Target, a guanine deaminase from Bacteroidota: MDQDYHPKFMLRAIELSKMAYKSGKGLPIGCVIVRNGKIIGEGHNEIFERVNPTSHGEMVAIERACRNINDLQLSECQMYTTLEPCPMCLGAIYWAKIQKVYYANTNADAAKVGFDDTFIFDELRKSANERKINFLYVPDKNALTVLEEWKSKDLISAQPWNGK

Starting design, a 72-residue minibinder: QYYLDMSDEEIEEKAEGFAEGYFDFYGGEDLEEYLEYVEDIVESYFGDDEDKIELFFDLFDEYLEIYAELNN

Predicted structure:
């Protein structure tokens, strides 16, 4: 058992997952973000409530945690989630710099009850021209100019945005 | 600062969830142990904000009674 793991936070995430489906607000997935033994953000899937397919429990919890501490980085935090993060949430976890994630159910467990996101992982392994969604590169100098202007002004350096 | 910024409506929703969770996950048994868990989580939410703590537990107690009757 990981020394930082506290079952009470997984129990809370599980309670959130049940609240999600019973209220009709989302799918049964809950998430809690903890710093120094305290919850700083929590949420559940809210895709129906928000009419937003990206409102996963992890996404809601990260948003709330960052707002509560007014920081883009959650680097000293642990995430407790009831389900193995999908590719979208995995990316969000990296951007938030969360370095420890406890999950209770696997993608295989979810697939058995009709929640299957393995096709997204399969698509991510493919190059852009091999995916079912057409990803078309259309260069535009004006778009590049905006990036160059931003760099030349050095207005904001958000360390999480640079991966380091 | 670890305290969550919650509206009264959000506090009620959470209080109901915890009350229902008592019956769902503890089977209506060992209330003192479950309360220790809830109090610990509530400290994470509100810290020393006595008004929000009082509102939470007033609603939690009300929902416990409601769910006790539904699970009877």
């Amino acid at each position: 058992m990981d020394q930082d793991y506290h079952p009470k936070f997984m129990l809370r995430a599980i309670e959130l997952s049940k609240m999600a489906y019973k209220s009709g607000k989302g799918l049964p997935i809950g998430c809690v973000i903890v710093r120094n033994g305290k919850i700083i953000g929590e949420g559940h899937n809210e895709i129906f409530e928000r009419v937003n397919p990206t409102s996963h429990g992890e996404m809601v919890a990260i948003e709330r945690a960052c707002r509560n501490i007014n920081d883009l980085q959650l680097s000293e935090c642990q995430m407790y989630t009831t389900l193995e993060p999908c590719p979208m949430c995995l990316g969000a976890i990296y951007w938030a710099k969360i370095q420890k994630v406890y999950y209770a159910n696997t993608n295989a467990d979810a697939a058995k009850v009709g929640f299957d996101d393995t096709f997204i992982f399969d698509e991510l392994r493919k190059s852009a021209n091999e995916r079912k969604i057409n990803f078309l590169y259309v260069p535009d100098k004006n778009a590049l100019t905006v990036l160059e202007e931003w760099k030349s002004k050095d207005l904001i350096s958000a360390q999480p945005w640079n991966g380091k | 600062q670890y305290y969550l910024d919650m509206s009264d409506e959000e506090i009620e929703e959470k209080a109901e969830g915890f009350a229902e969770g008592y019956f769902d996950f503890y089977g209506g048994e060992d209330l003192e142990e479950y309360l220790e868990y809830v109090e610990d989580i509530v400290e994470s939410y509100f810290g020393d904000d006595e008004d929000k703590i009082e509102l939470f537990f007033d609603l939690f107690d009300e929902y416990l009674e409601i769910y006790a009757e539904l699970n009877n």

The site combined a helical stretch of the target, K8 to K22, with a strand, K38 to E42. Its many charged side chains lay alongside hydrophobic ones, including F9, L11, I14 and I39. The binder's helix 1 offered acids to the target's lysines and two phenylalanines to the helical surface, helix 2 reached both helix and strand, and the N-terminal loop rested on the strand. All structures and binding effects were computed by a model, not measured.

## Variant 1

E to D at position 20, with F to K at position 25, sent computed binding far down. In the starting helix 1, E20 formed a salt bridge with target K22, and F25 covered target L11, I14 and E15. The variant could not be placed reliably, but a charged lysine probably suited that largely hydrophobic patch poorly.

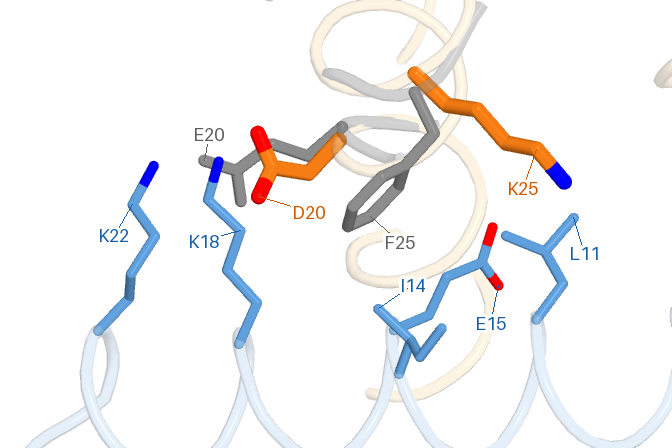
F to K at position 25 and E to D at position 20, overlaid on the earlier pose, with old side chains gray, new ones orange and target L11, I14, E15 and K22 blue. The close-ups each come from a single predicted structure, whose polar contacts are dashed; some don't hold up in repeat predictions, and the text doesn't count them.

## Variant 2

K to L at position 14 and F to V at position 18 ranked far below the start. On helix 1, K14 had paired with target E42 while sitting near the like-charged target R12, against which F18 rested. No dependable complex emerged, so the loss could have come from the missing charge, the missing ring or both.

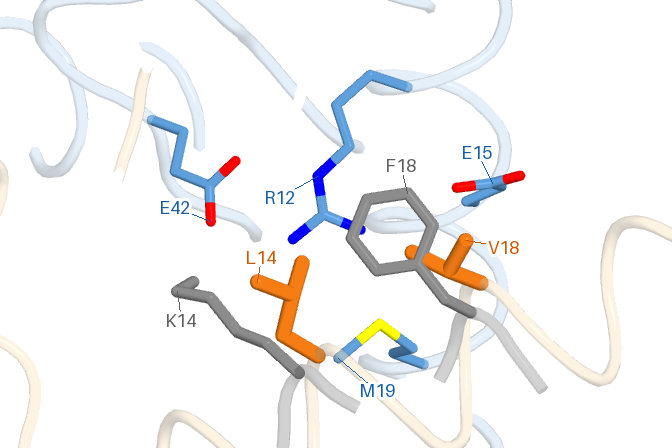
K to L at position 14 and F to V at position 18, near target R12 and E42.

## Variant 3

F to Y at position 25, with S to T at position 44, was predicted to diminish binding. Helix 2's S44 had hydrogen-bonded to the backbone of target I39. Threonine added a branch there, and tyrosine added a hydroxyl to the ring by target L11 and I14. With the pose uncertain, neither could be singled out.

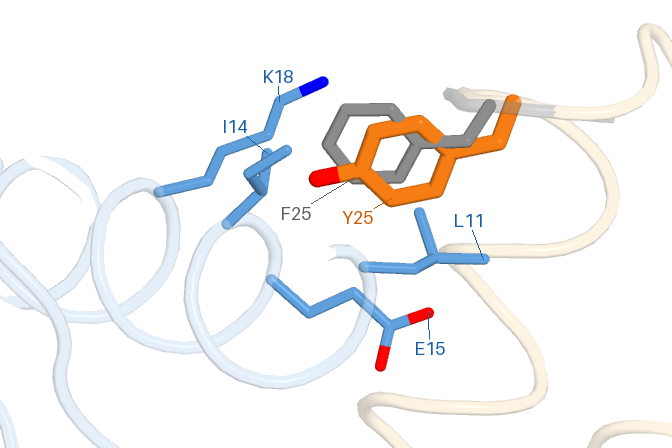
F to Y at position 25, beside target L11, I14 and E15.

## Variant 4

Computed binding fell sharply with E to D at position 13 and G to V at position 21. In helix 1, E13 had reached target K25, while G21 only grazed target E15. The new arrangement was unresolved, though valine may have needed more room than glycine left.

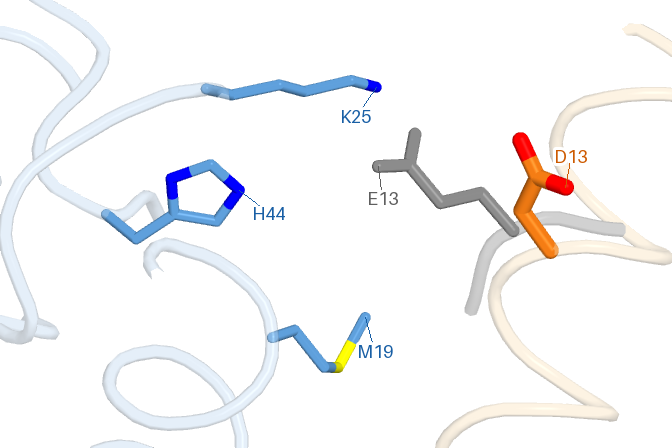
E to D at position 13, near target M19 and K25.

## Variant 5

Y to N at position 2, with Y to F at position 45, ranked lower. The loop residue merely traded a glancing contact with target R35 for one with target N68. On helix 2, F45 still lay against target E42 but lacked the hydroxyl that had bonded to target R12 and E42, the likelier cost.

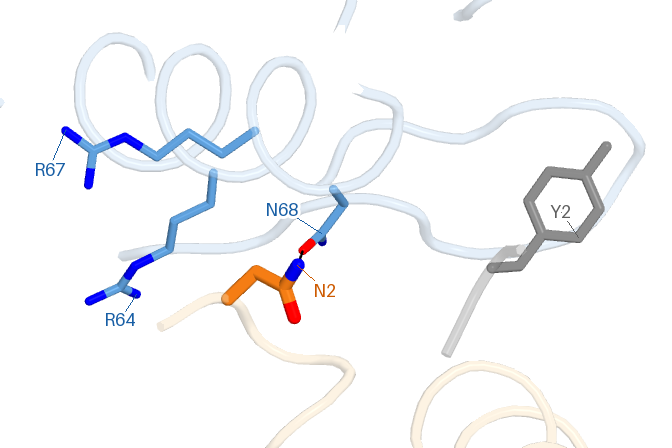
Y to N at position 2, near target R64, R67 and N68, with the old binder overlaid on the new pose.

## Variant 6

K to M at position 14 and D to E at position 24 ranked much worse. Binder K14 and D24 had formed salt bridges with target E42 and K18, respectively. Methionine could not keep the first, and a longer acid may have disturbed the second, but there was no trustworthy pose to check.

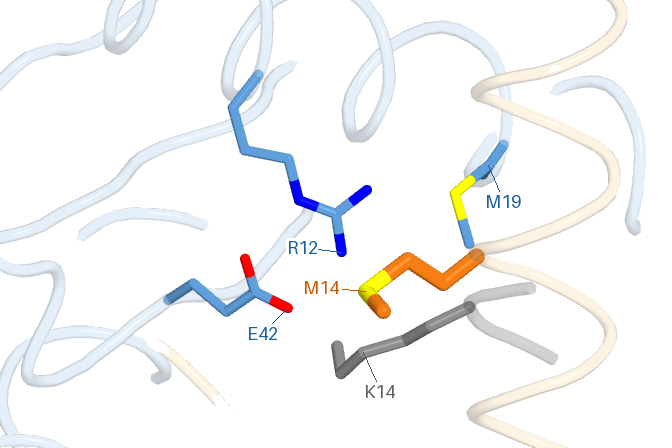
K to M at position 14, with target R12, M19 and E42.

## Variant 7

With K to N at position 14 and S to W at position 44, computed binding went down. The binder's small S44 had fitted against target K38 and I39, where tryptophan was plausibly too bulky. The placement was too uncertain to show what asparagine did near target R12.

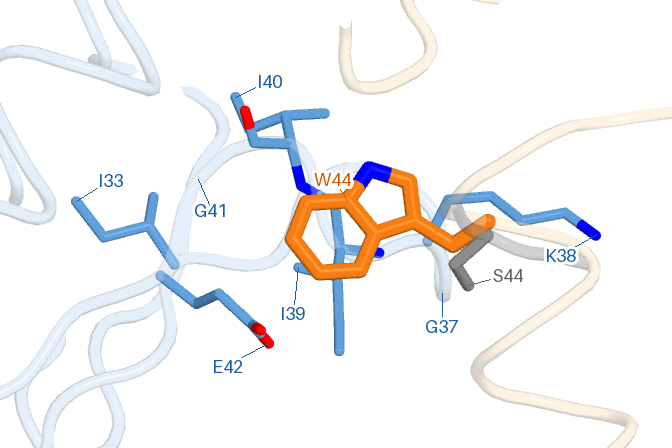
S to W at position 44, overlaid on the earlier pose beside target K38 and I39.

## Variant 8

E to D at position 20 and I to Q at position 41 were predicted to diminish binding greatly. The first shortened the acid facing target K22. The second put a polar amide where helix 2 had leaned on target F9 and I39, probably a poor exchange, although no reliable structure showed it.

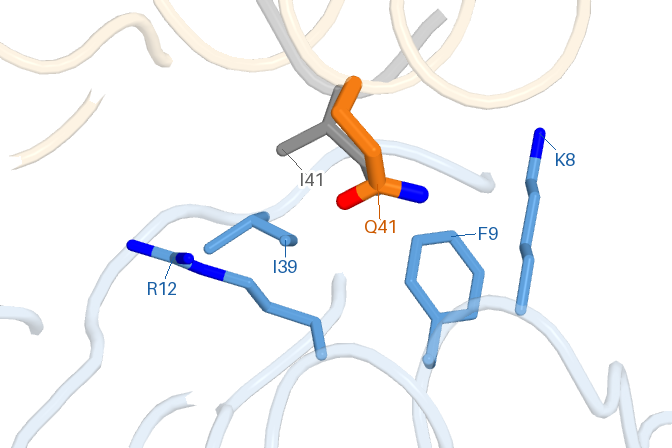
I to Q at position 41, beside target F9 and I39.

## Variant 9

D to H at position 40, with I to D at position 41, ranked far lower. Helix 2 gave up both the acid that paired with target K8 and the hydrocarbon that touched target F9 and I39. Either loss could have mattered, and the binder had no well-defined placement.

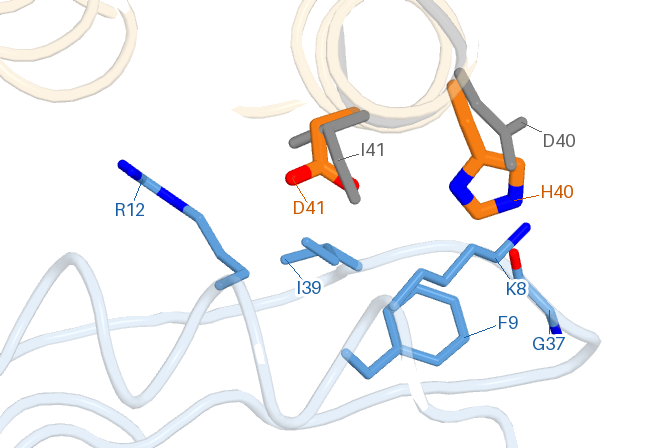
D to H at position 40 and I to D at position 41, overlaid on the earlier pose near target K8, F9 and I39.

## Variant 10

K to N at position 14 and E to D at position 20 raised computed binding, and both were carried forward in the running best. Binder N14 gave up the salt bridge with target E42 but hydrogen-bonded to target R12, while D20 kept the bridge to target K22. Replacing repulsion with a hydrogen bond plausibly helped, though neither mutation was tested alone. Both had appeared in lower-ranked variants, showing how a partner can obscure a mutation's effect.

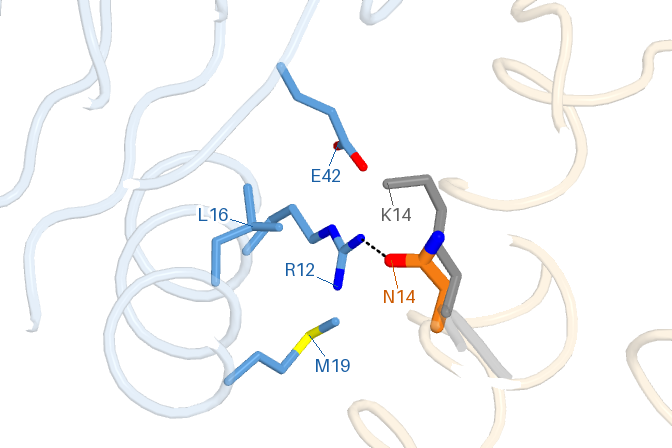
K to N at position 14, with target R12 and E42.

## Variant 11

Y to I at position 2, with E to D at position 10, ranked below the new running best. In the loop, I2 kept tyrosine's contact with target I69 and added target N68, while helix 1's position 10 made no lasting contact either way. Contacts were also gained elsewhere, so they did not explain the decline.

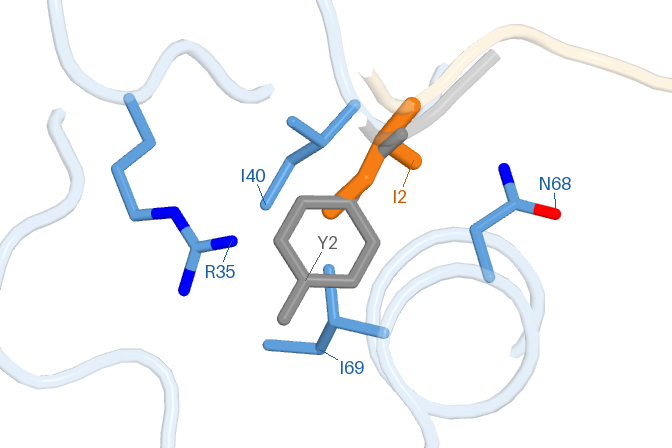
Y to I at position 2, beside target N68 and I69.

## Variant 12

Q to R at position 1 and Y to W at position 37 drove computed binding far down. The terminal Q1 had no regular partner, but helix 2's Y37 lay against target K8, L11 and E15, hydrogen-bonding to E15 and the target R12 backbone. The pose became unreliable, perhaps because a larger ring without a hydroxyl could not do all those jobs.

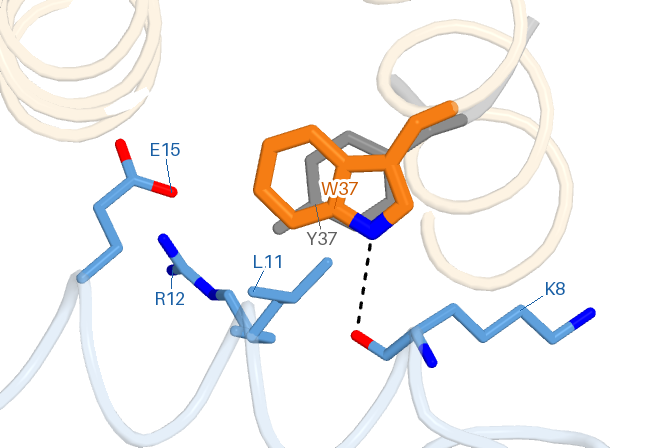
Y to W at position 37, among target K8, L11, R12 and E15.

## Variant 13

I to F at position 41, with Y to E at position 67, ranked far worse. Binder F41 kept target F9 and I39 and added R12, while helix 3 lost its faint touch on target K22. Elsewhere, binder L4 left target I40 and binder Y37 lost its backbone hydrogen bond, suggesting that the larger ring shifted the fit.

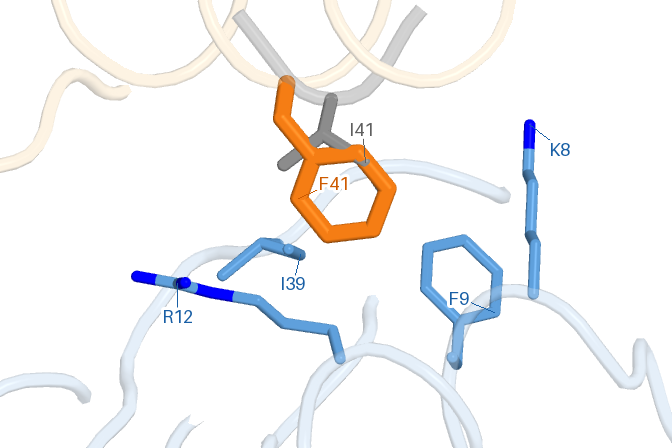
I to F at position 41, with target F9, R12 and I39.

## Variant 14

L to F at position 4 and F to M at position 57 were predicted to boost binding, and both joined the running best. In the loop, L4 had touched target I40 and E42, whereas F4 spread across target I39 through E42. Position 57, in helix 3, had no persistent target contact before or after. Broader coverage of the strand was the simpler explanation, though an effect within the binder remained possible.

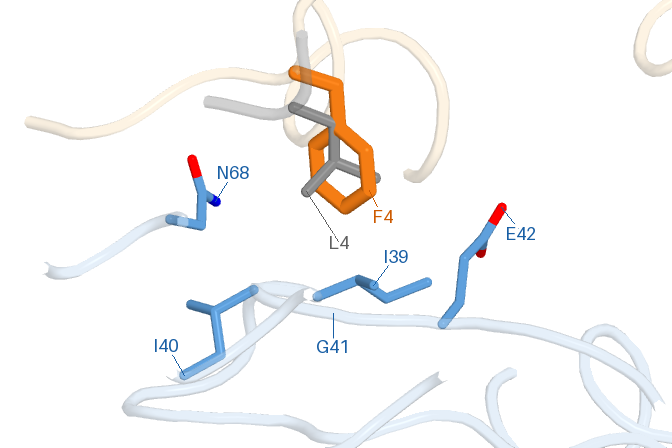
L to F at position 4, along target I39, I40, G41 and E42.

## Variant 15

Computed binding dropped steeply with F to W at position 18 and S to N at position 44. Both kept their old partners, with W18 adding target L11 and N44 adding target K38. However, binder Y37 lost its hydrogen bond to target E15, and binder Y2 and D24 lost packing. Tryptophan's bulk may have unsettled the surrounding interface.

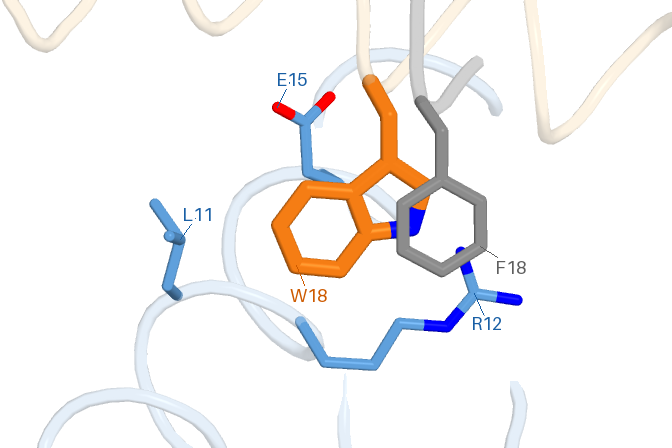
F to W at position 18, against target L11, R12 and E15.

## Variant 16

Y to N at position 34, with E to K at position 43, ranked much lower. In helix 2, Y34 had hydrogen-bonded to target E15, and E43 had no steady partner in the running best. Asparagine may have fallen short, or lysine may have been repelled by target K38, but no credible pose settled it.

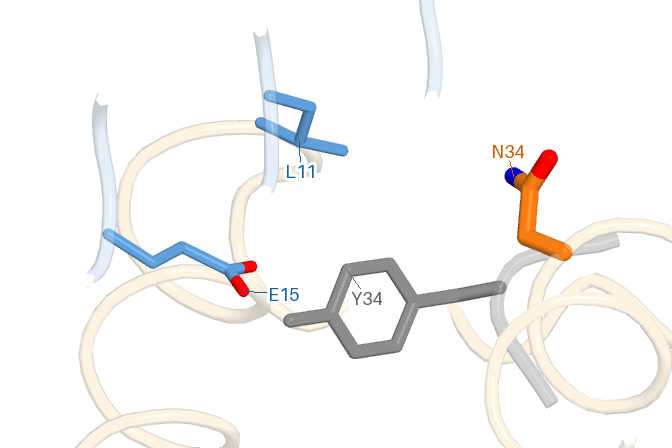
Y to N at position 34, overlaid on the earlier pose near target L11 and E15.

## Variant 17

F to S at position 18 and D to T at position 20 were predicted to diminish binding severely. Serine only brushed target R12 and E15, where the ring had rested, and neutral threonine lost the salt bridges to target K18 and K22. Binder I41 also left target F9 and I39, suggesting that the disruption spread to helix 2.

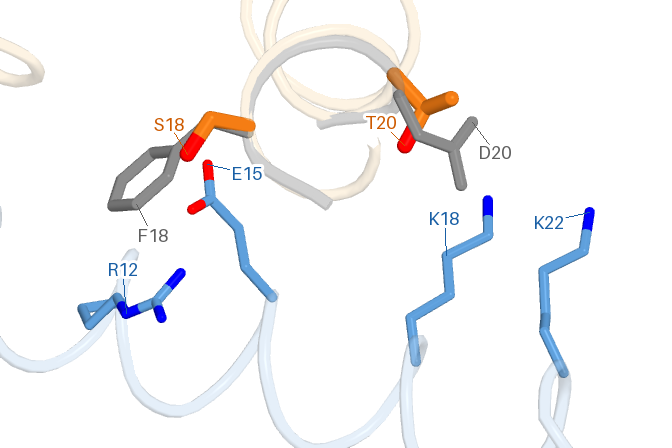
F to S at position 18 and D to T at position 20, with target R12, E15, K18 and K22.

## Variant 18

F to I at position 25, with S to N at position 44, ranked higher and became the running best. Binder I25 covered target L11, I14 and E15 as the ring had, while N44 kept the bond to the target I39 backbone and added contact with target K38. Binder Y26 and D20 gained packing on target L11 and K18, respectively, although I41 lost target F9. Credit could not be divided, but asparagine's presence here pointed to tryptophan as the trouble in variant 15.

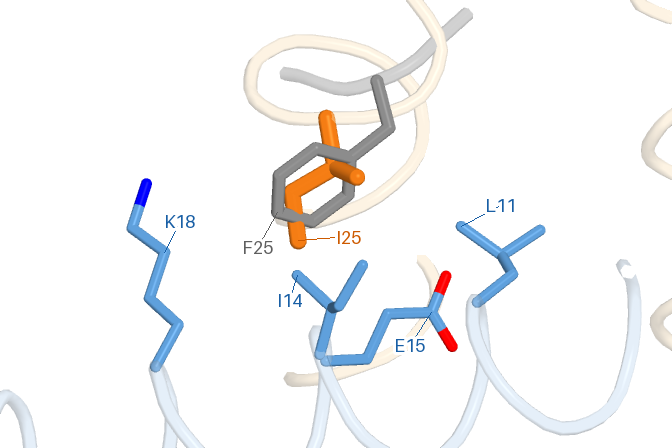
F to I at position 25, beside target L11, I14 and E15.

## Variant 19

N to T at position 14 and N to S at position 44 took computed binding down heavily. Binder T14 lost the hydrogen bond to target R12, only skimming it, and S44 kept target I39 but not K38. Binder Y67 also lost a hydrogen bond to target K22. Since serine had served in earlier running bests, threonine seemed the likelier cause.

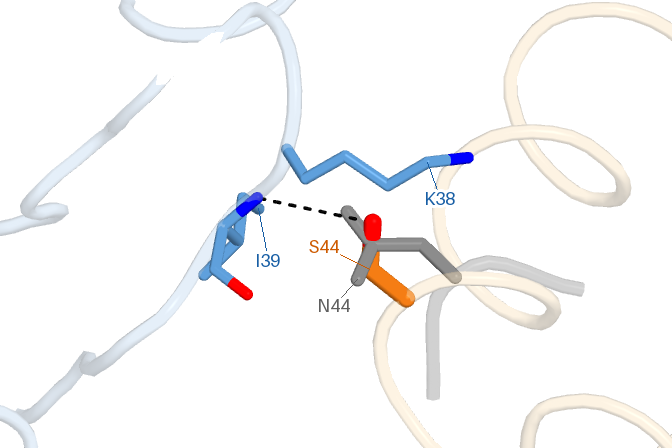
N to S at position 44, beside target K38 and I39.

## The final design and what the target favored

Variant 18 was the overall best and ranked far above the start, carrying F4, N14, D20, I25, N44 and M57 as its new residues.

Final sequence: QYYFDMSDEEIEENAEGFADGYFDIYGGEDLEEYLEYVEDIVENYFGDDEDKIELFMDLFDEYLEIYAELNN

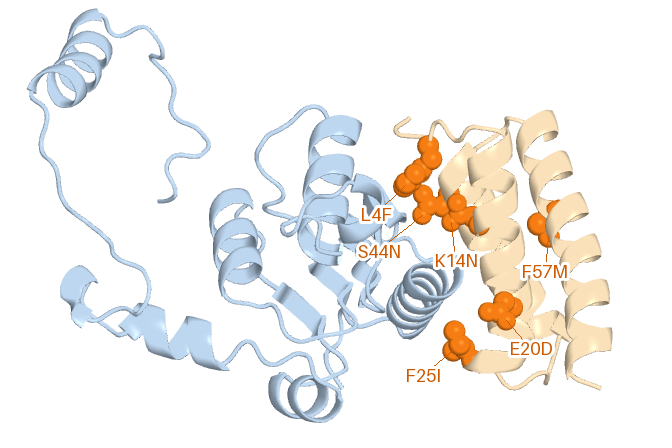
The final complex, with the target pale blue, the binder pale orange and side chains changed from the start as orange spheres.

On helix 1, the predictions favored acids at positions 13, 20 and 24, facing target K25, K22 and K18, and a neutral asparagine at 14 to bond with target R12. They favored phenylalanine at 18 and a hydrophobic residue such as isoleucine at 25, over target L11 and I14.

On helix 2, they favored tyrosines at 34, 37 and 45 for hydrogen bonds to target R12, E15 and E42, and an acid at 40 for target K8. The target's strand was best met by isoleucine at 41, a modest polar residue at 44 that bonded to its backbone, and phenylalanine at loop position 4.

Because mutations came in pairs, these preferences were inferences. With that caution, the predictions argued against polar or charged residues at binder positions 25 and 41, small residues at 18, and replacing the three helix 2 tyrosines. They also disfavored tryptophan at 18, 37 or 44 and phenylalanine at 41: even where a larger side chain gained a contact, others were lost elsewhere.